Tuning a helical minibinder against an HNH endonuclease

The target was an HNH endonuclease from Sphingomonadales, possibly a single domain of it.

Target sequence: MGAPVKHLRMKPKYSPVMNAAEKRHKAWIKSLACIGCGVVGRSDAHHTLLSVPGKRWRRDHEYLIPVCPDCHQGKNGIHGIGNELTWCERNNVDIRAASNLRAESIELGILTCLTA

Starting design: NDREPVTVTLTKEQANVLIGELYAALGIYMEQIIEATEAGDEARAKKVNRKYQAAFGAIWSIKYGLQ

The 67-residue binder sat against the target with two helices. From its first helix, Ile34 and Thr37 met target Val40, while Tyr23 hydrogen-bonded to target Glu104. Its second helix ran from the target loop around Ile35 and Cys37 to a target helix spanning Asn100 to Glu107. All structures and binding outcomes here were computed, and none was measured.

1. N49I was expected to weaken the complex greatly. Binder Asn49, in the second helix, had hydrogen-bonded to the backbone of target Ile35 and rested against Cys37 and Gly38. Isoleucine cannot make that side-chain bond, which may explain why no reliable binding arrangement emerged. The starting design was kept.

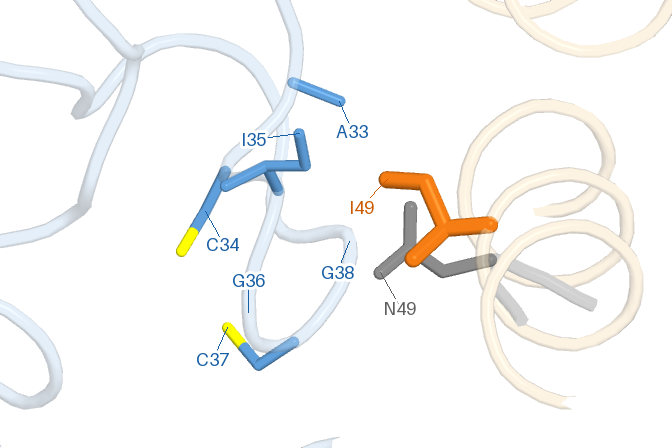
N49I beside target Ile35, Cys37 and Gly38, with the old side chain gray, the new one orange and target residues blue. Here and below, any dashes link polar atoms that lie close in one sampled model; only those that persist from model to model count as bonds in the text.

2. Q53V was predicted to bind less well than the best design so far. Binder Gln53, one turn further along, had lain against target Ile35, whereas valine only grazed Ile35, Asn92, Val93 and Asp94. The shorter side chain probably lacked the necessary reach, and it was dropped.

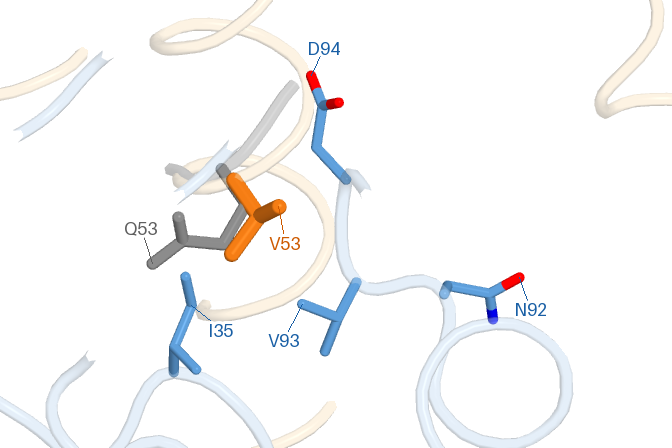
Q53V near target Ile35, Asn92, Val93 and Asp94.

3. Q53A brought a large predicted loss in complex formation and was discarded. With only a methyl group replacing the glutamine that had met target Ile35, the binder found no convincing placement. Together with the valine result, this suggested that length mattered here.

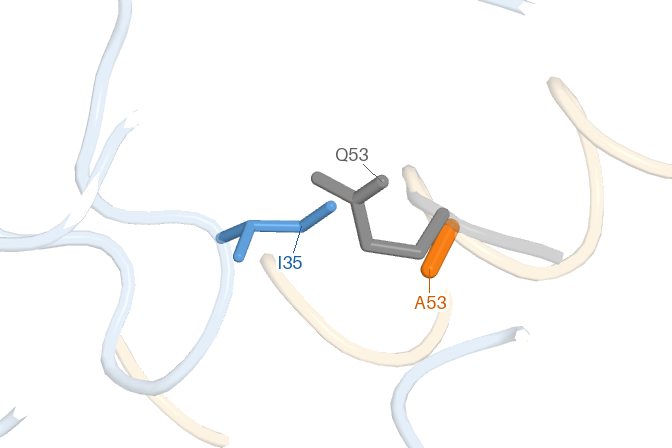
Q53A laid onto the earlier design's pose, near target Ile35.

4. Carrying K46R, the binder roughly matched the best design so far in modelled affinity. Arginine at this second-helix position still touched target Cys37 and added a hydrogen bond to Asn91, but lysine's backbone-to-backbone bond with Cys37 disappeared. The changes may have cancelled out, and lysine stayed.

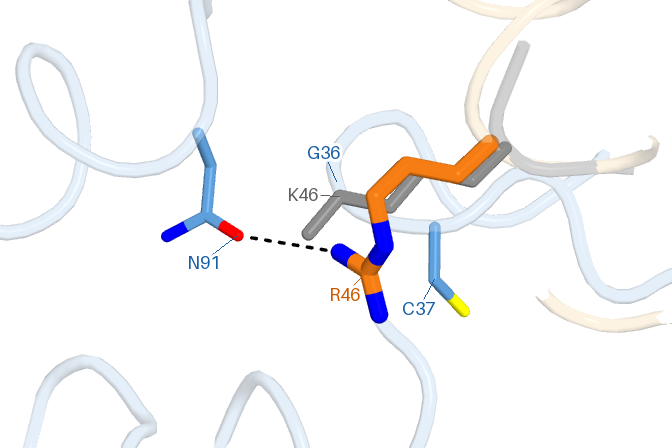
K46R with target Gly36, Cys37 and Asn91.

5. W60L sent predicted affinity sharply down and was rejected. Binder Trp60 had covered Asn100, Ala103, Glu104 and Glu107 on the target helix and hydrogen-bonded to Glu104. Leucine offers neither the broad ring nor its NH donor, a plausible reason why this candidate had no dependable docked position.

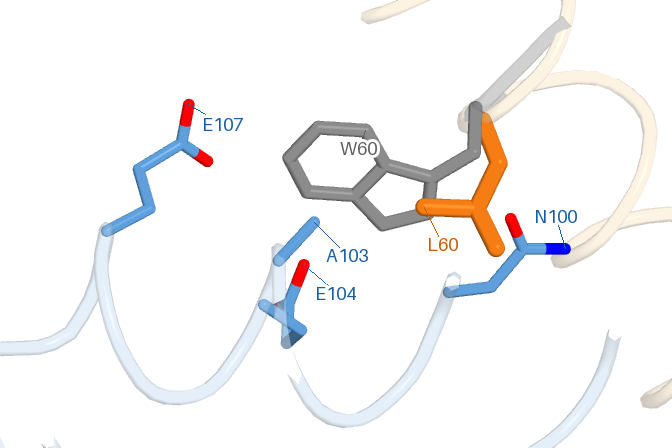
W60L laid onto the earlier design's pose, facing target Asn100, Ala103, Glu104 and Glu107.

6. With E42R/Y64R, both in the second helix, computed binding was enhanced. Binder position 42 made no lasting target contact before or after. Binder Arg64 kept tyrosine's hydrogen bond to target Asn100, but lay near the likewise positive target Arg96. These contacts did not explain the gain, and neither replacement could be credited alone. Both were carried forward in the new best design so far.

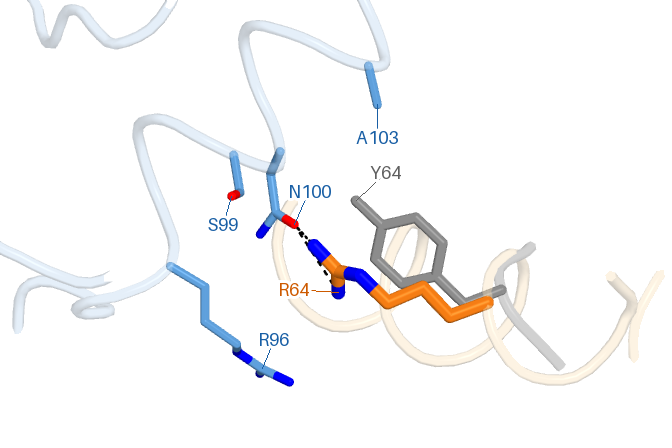
Y64R among target Arg96, Ser99, Asn100 and Ala103.

7. M30E was expected to leave the complex essentially unchanged. Neither methionine nor glutamate at this first-helix position engaged the target consistently, so the added charge apparently had little to act on. Methionine remained.

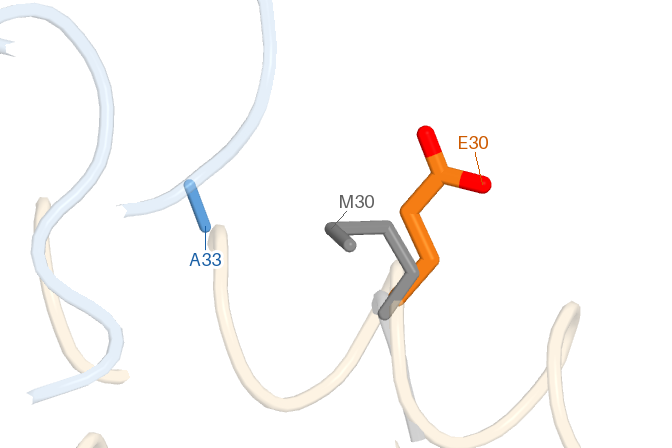
M30E near target Ala33.

8. G57A was predicted to bind about as well as the best design so far. Binder Gly57, in the second helix, had only brushed target Asp94 and Asn100. Alanine's methyl settled against Asp94, but binder Ser61 lost a hydrogen bond to target Arg96. There seemed to be room for a methyl without any net benefit, so glycine stayed.

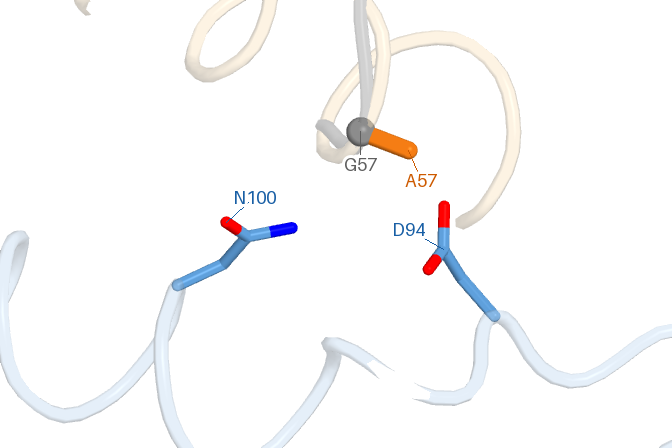
G57A beside target Asp94 and Asn100.

9. S61D made no appreciable difference to modelled complex formation. Aspartate turned binder Ser61's hydrogen bond with target Arg96 into a salt bridge, while binder Arg3 and Ile34 gained contacts with target Asn92 and Val40, respectively. Exposed charge pairs often repay little more than the cost of shedding water, which may have applied here. It was not adopted.

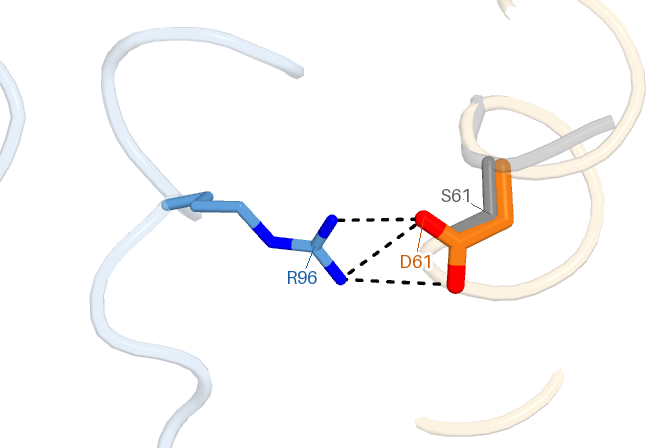
S61D facing target Arg96.

10. Carrying M30F/F56Y, the binder was predicted to hold the target more weakly than the best design so far. Binder position 30 still made no persistent contact. Binder Tyr56 preserved phenylalanine's packing against target Asn100, Leu101 and Glu104 and added a hydrogen bond to Glu104. However, binder Tyr23 and Trp60 lost their own bonds to that glutamate, and Tyr23 its packing too. The new hydroxyl may have competed with them, though its effect was not isolated. Neither replacement was kept.

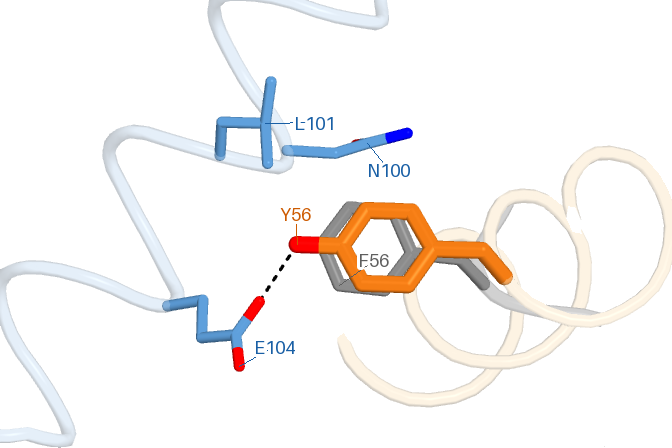
F56Y against target Asn100, Leu101 and Glu104.

11. F56V/S61W lowered computed affinity steeply and was abandoned. Binder Val56 reached target Asn100 but no longer Leu101 or Glu104. Binder Trp61 leaned on target Arg96 in place of serine's hydrogen bond, and binder Asn49 lost contact with target Cys37. Removing the phenyl ring was a plausible cause, but the bulky tryptophan could also have contributed.

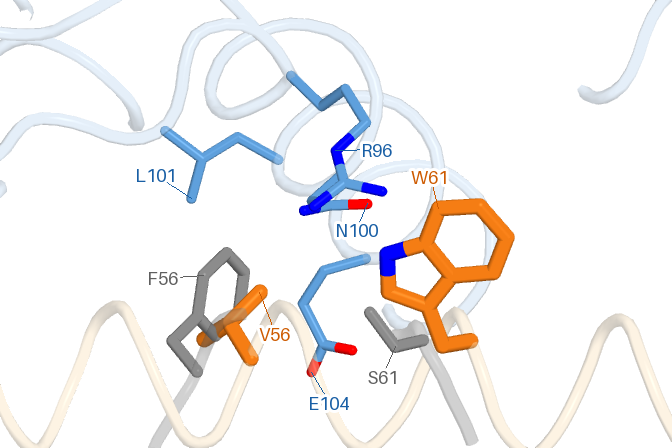
F56V/S61W with target Arg96, Asn100, Leu101 and Glu104.

12. With T37A/R64F, modelled binding was greatly diminished. Binder Thr37 had rested on target Val40, and binder Arg64 had hydrogen-bonded to target Asn100. Neither new side chain held a contact, and the binder shifted on the target. Losing holds at both ends of the interface may have let it slip. The pair was rejected.

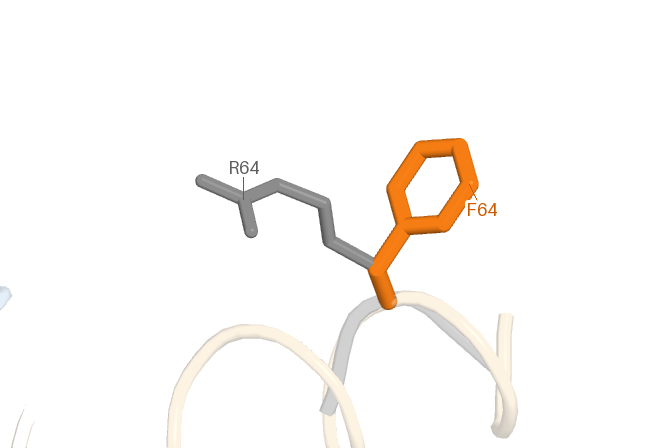
R64F with the old binder laid onto the new pose and no target residue close enough to be drawn.

13. R3Q/K63Y was expected to weaken the complex severely and was set aside. Binder Arg3, in the N-terminal loop, had only skimmed target Cys88, Glu89, Asn92 and Val93, whereas binder Lys63 had formed a salt bridge with target Glu107. Neutral tyrosine could not reproduce that charge pair, and no trustworthy arrangement of the complex was found.

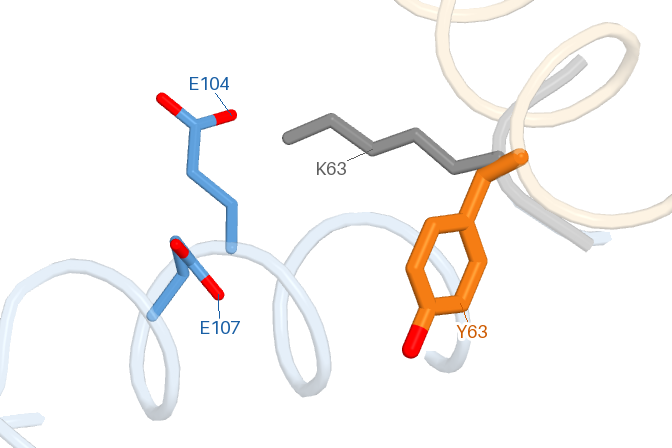
K63Y near target Glu104 and Glu107.

14. R3Q alone had a computed affinity on a par with that of the best design so far. Binder Gln3 exchanged arginine's glancing contacts for a hydrogen bond to target Asn92. Its tolerance here pointed to K63Y, and probably the lost salt bridge, as the main problem in the preceding candidate. Arginine was retained.

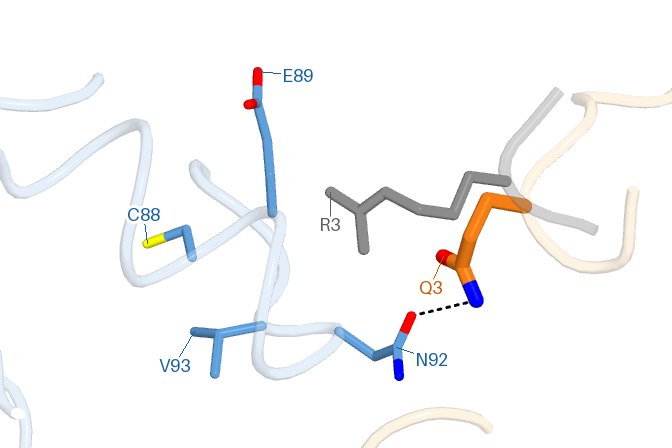
R3Q near target Cys88, Glu89, Asn92 and Val93.

15. R64M produced neither a clear gain nor a clear loss in predicted complex formation. Methionine gave up binder Arg64's hydrogen bond to target Asn100 and held no contact, but also removed the positive charge near target Arg96. These effects may have balanced, or both may have been small. Arginine stayed, although it seemed dispensable.

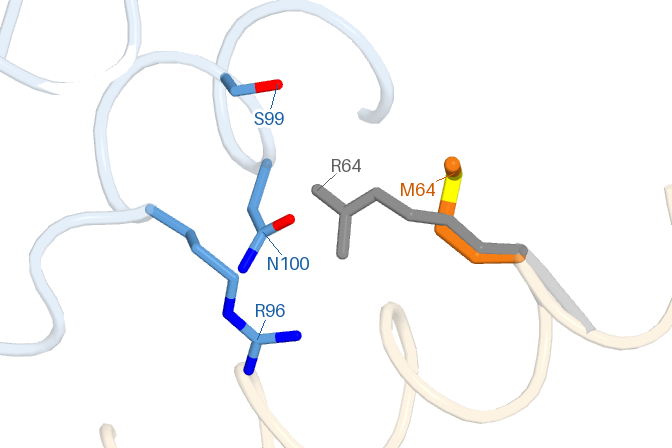
R64M near target Arg96, Ser99 and Asn100.

16. Carrying Y23D/R64S, the binder had a far weaker modelled interaction than the best design so far, with no credible placement. Aspartate removed binder Tyr23's packing and hydrogen bond with target Glu104 and would put a negative charge near that acid. Serine replaced the arginine that had bonded to target Asn100. Since methionine had been tolerated at 64, Y23D was the likelier cause. Both were dropped.

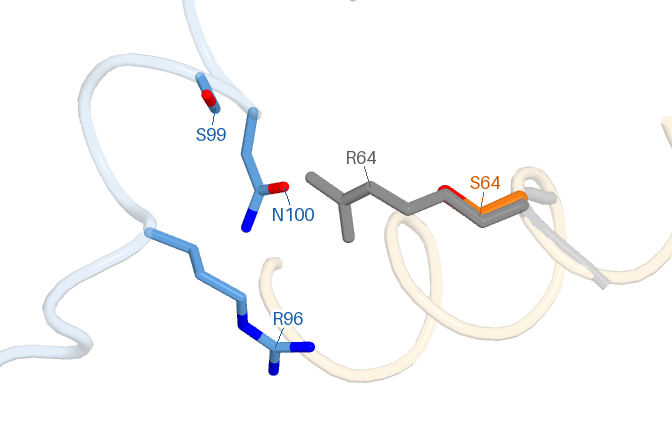
R64S laid onto the earlier design's pose, near target Arg96, Ser99 and Asn100.

17. N49F cut predicted affinity heavily and was discarded. The ring touched target Cys34, Ile35, Cys37 and Gly38, but asparagine's bond to the Ile35 backbone was gone. Binder Gln53 bonded to that backbone instead, while binder Ile33 lost target Gly38 and binder Lys46 lost target Cys37. As with isoleucine, a nonpolar side chain seemed a poor substitute for the compact amide.

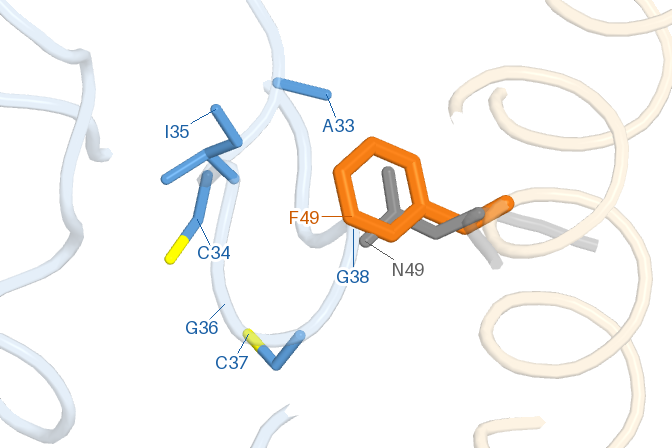
N49F against the target loop from Ala33 to Gly38.

18. With I33L, computed binding was strengthened. Leucine in the first helix rested on target Gly38, as isoleucine had. Binder Arg3 and Ile34 gained packing against target Asn92 and Val40, respectively. Binder Lys46 gained a hydrogen bond to target Asn91 but lost its packing on Cys37, and binder Ser61 lost its bond to target Arg96. Moving the side-chain branch outward may have helped the helices settle. The replacement was carried forward.

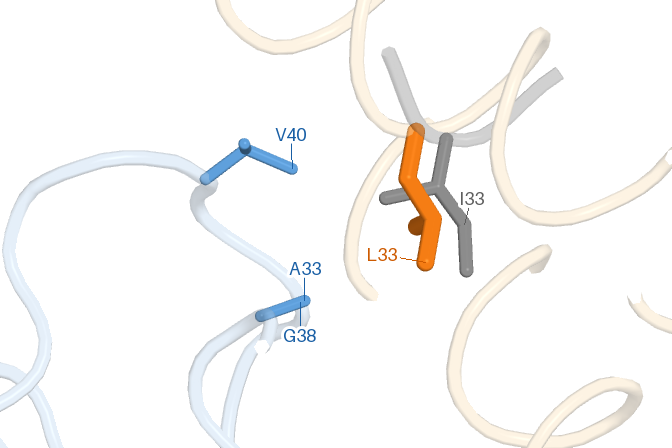
I33L near target Ala33, Gly38 and Val40.

The overall best design combined I33L/E42R/Y64R and was predicted, with a confidently modelled interface, to bind far better than the start. In this model, binder Arg42 touched target Val39, although it also lay near the target's own positively charged Arg42.

Final design: NDREPVTVTLTKEQANVLIGELYAALGIYMEQLIEATEAGDRARAKKVNRKYQAAFGAIWSIKRGLQ

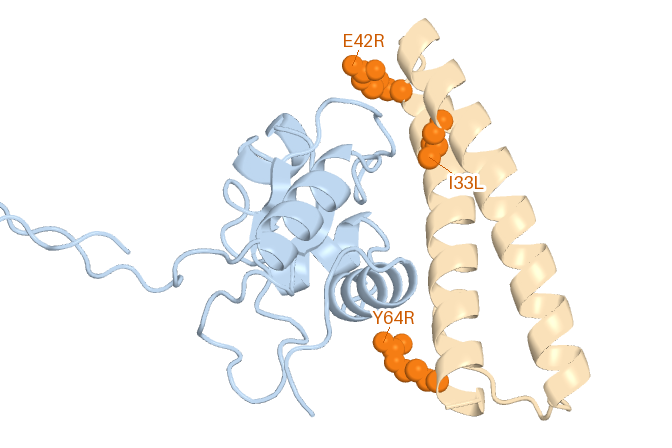
The final complex, with the target pale blue, the binder pale orange and side chains that differ from the start as orange spheres.

Against this target, the predictions favored a binder that gripped two patches. At the target helix, they favored tryptophan at binder position 60, phenylalanine at 56 and tyrosine at 23 around Glu104, with a positive side chain at 63 for Glu107. Support was firmest for Trp60, since the others were replaced only in pairs. At the target loop, they favored asparagine at binder position 49 for the Ile35 backbone, a side chain with glutamine's reach at 53, and leucine at 33 over Gly38, with binder Ile34 and Thr37 meeting target Val40.

Binder positions 3, 30, 46, 57, 61 and 64 each tolerated a replacement, and an added hydrogen bond or salt bridge did not by itself improve predicted binding. The predictions argued against nonpolar residues at 49, short ones at 53 and loss of the large ring at 60. More tentatively, they disfavored shrinking 56, removing the charge at 63, and placing an acid or a competing hydroxyl beside target Glu104.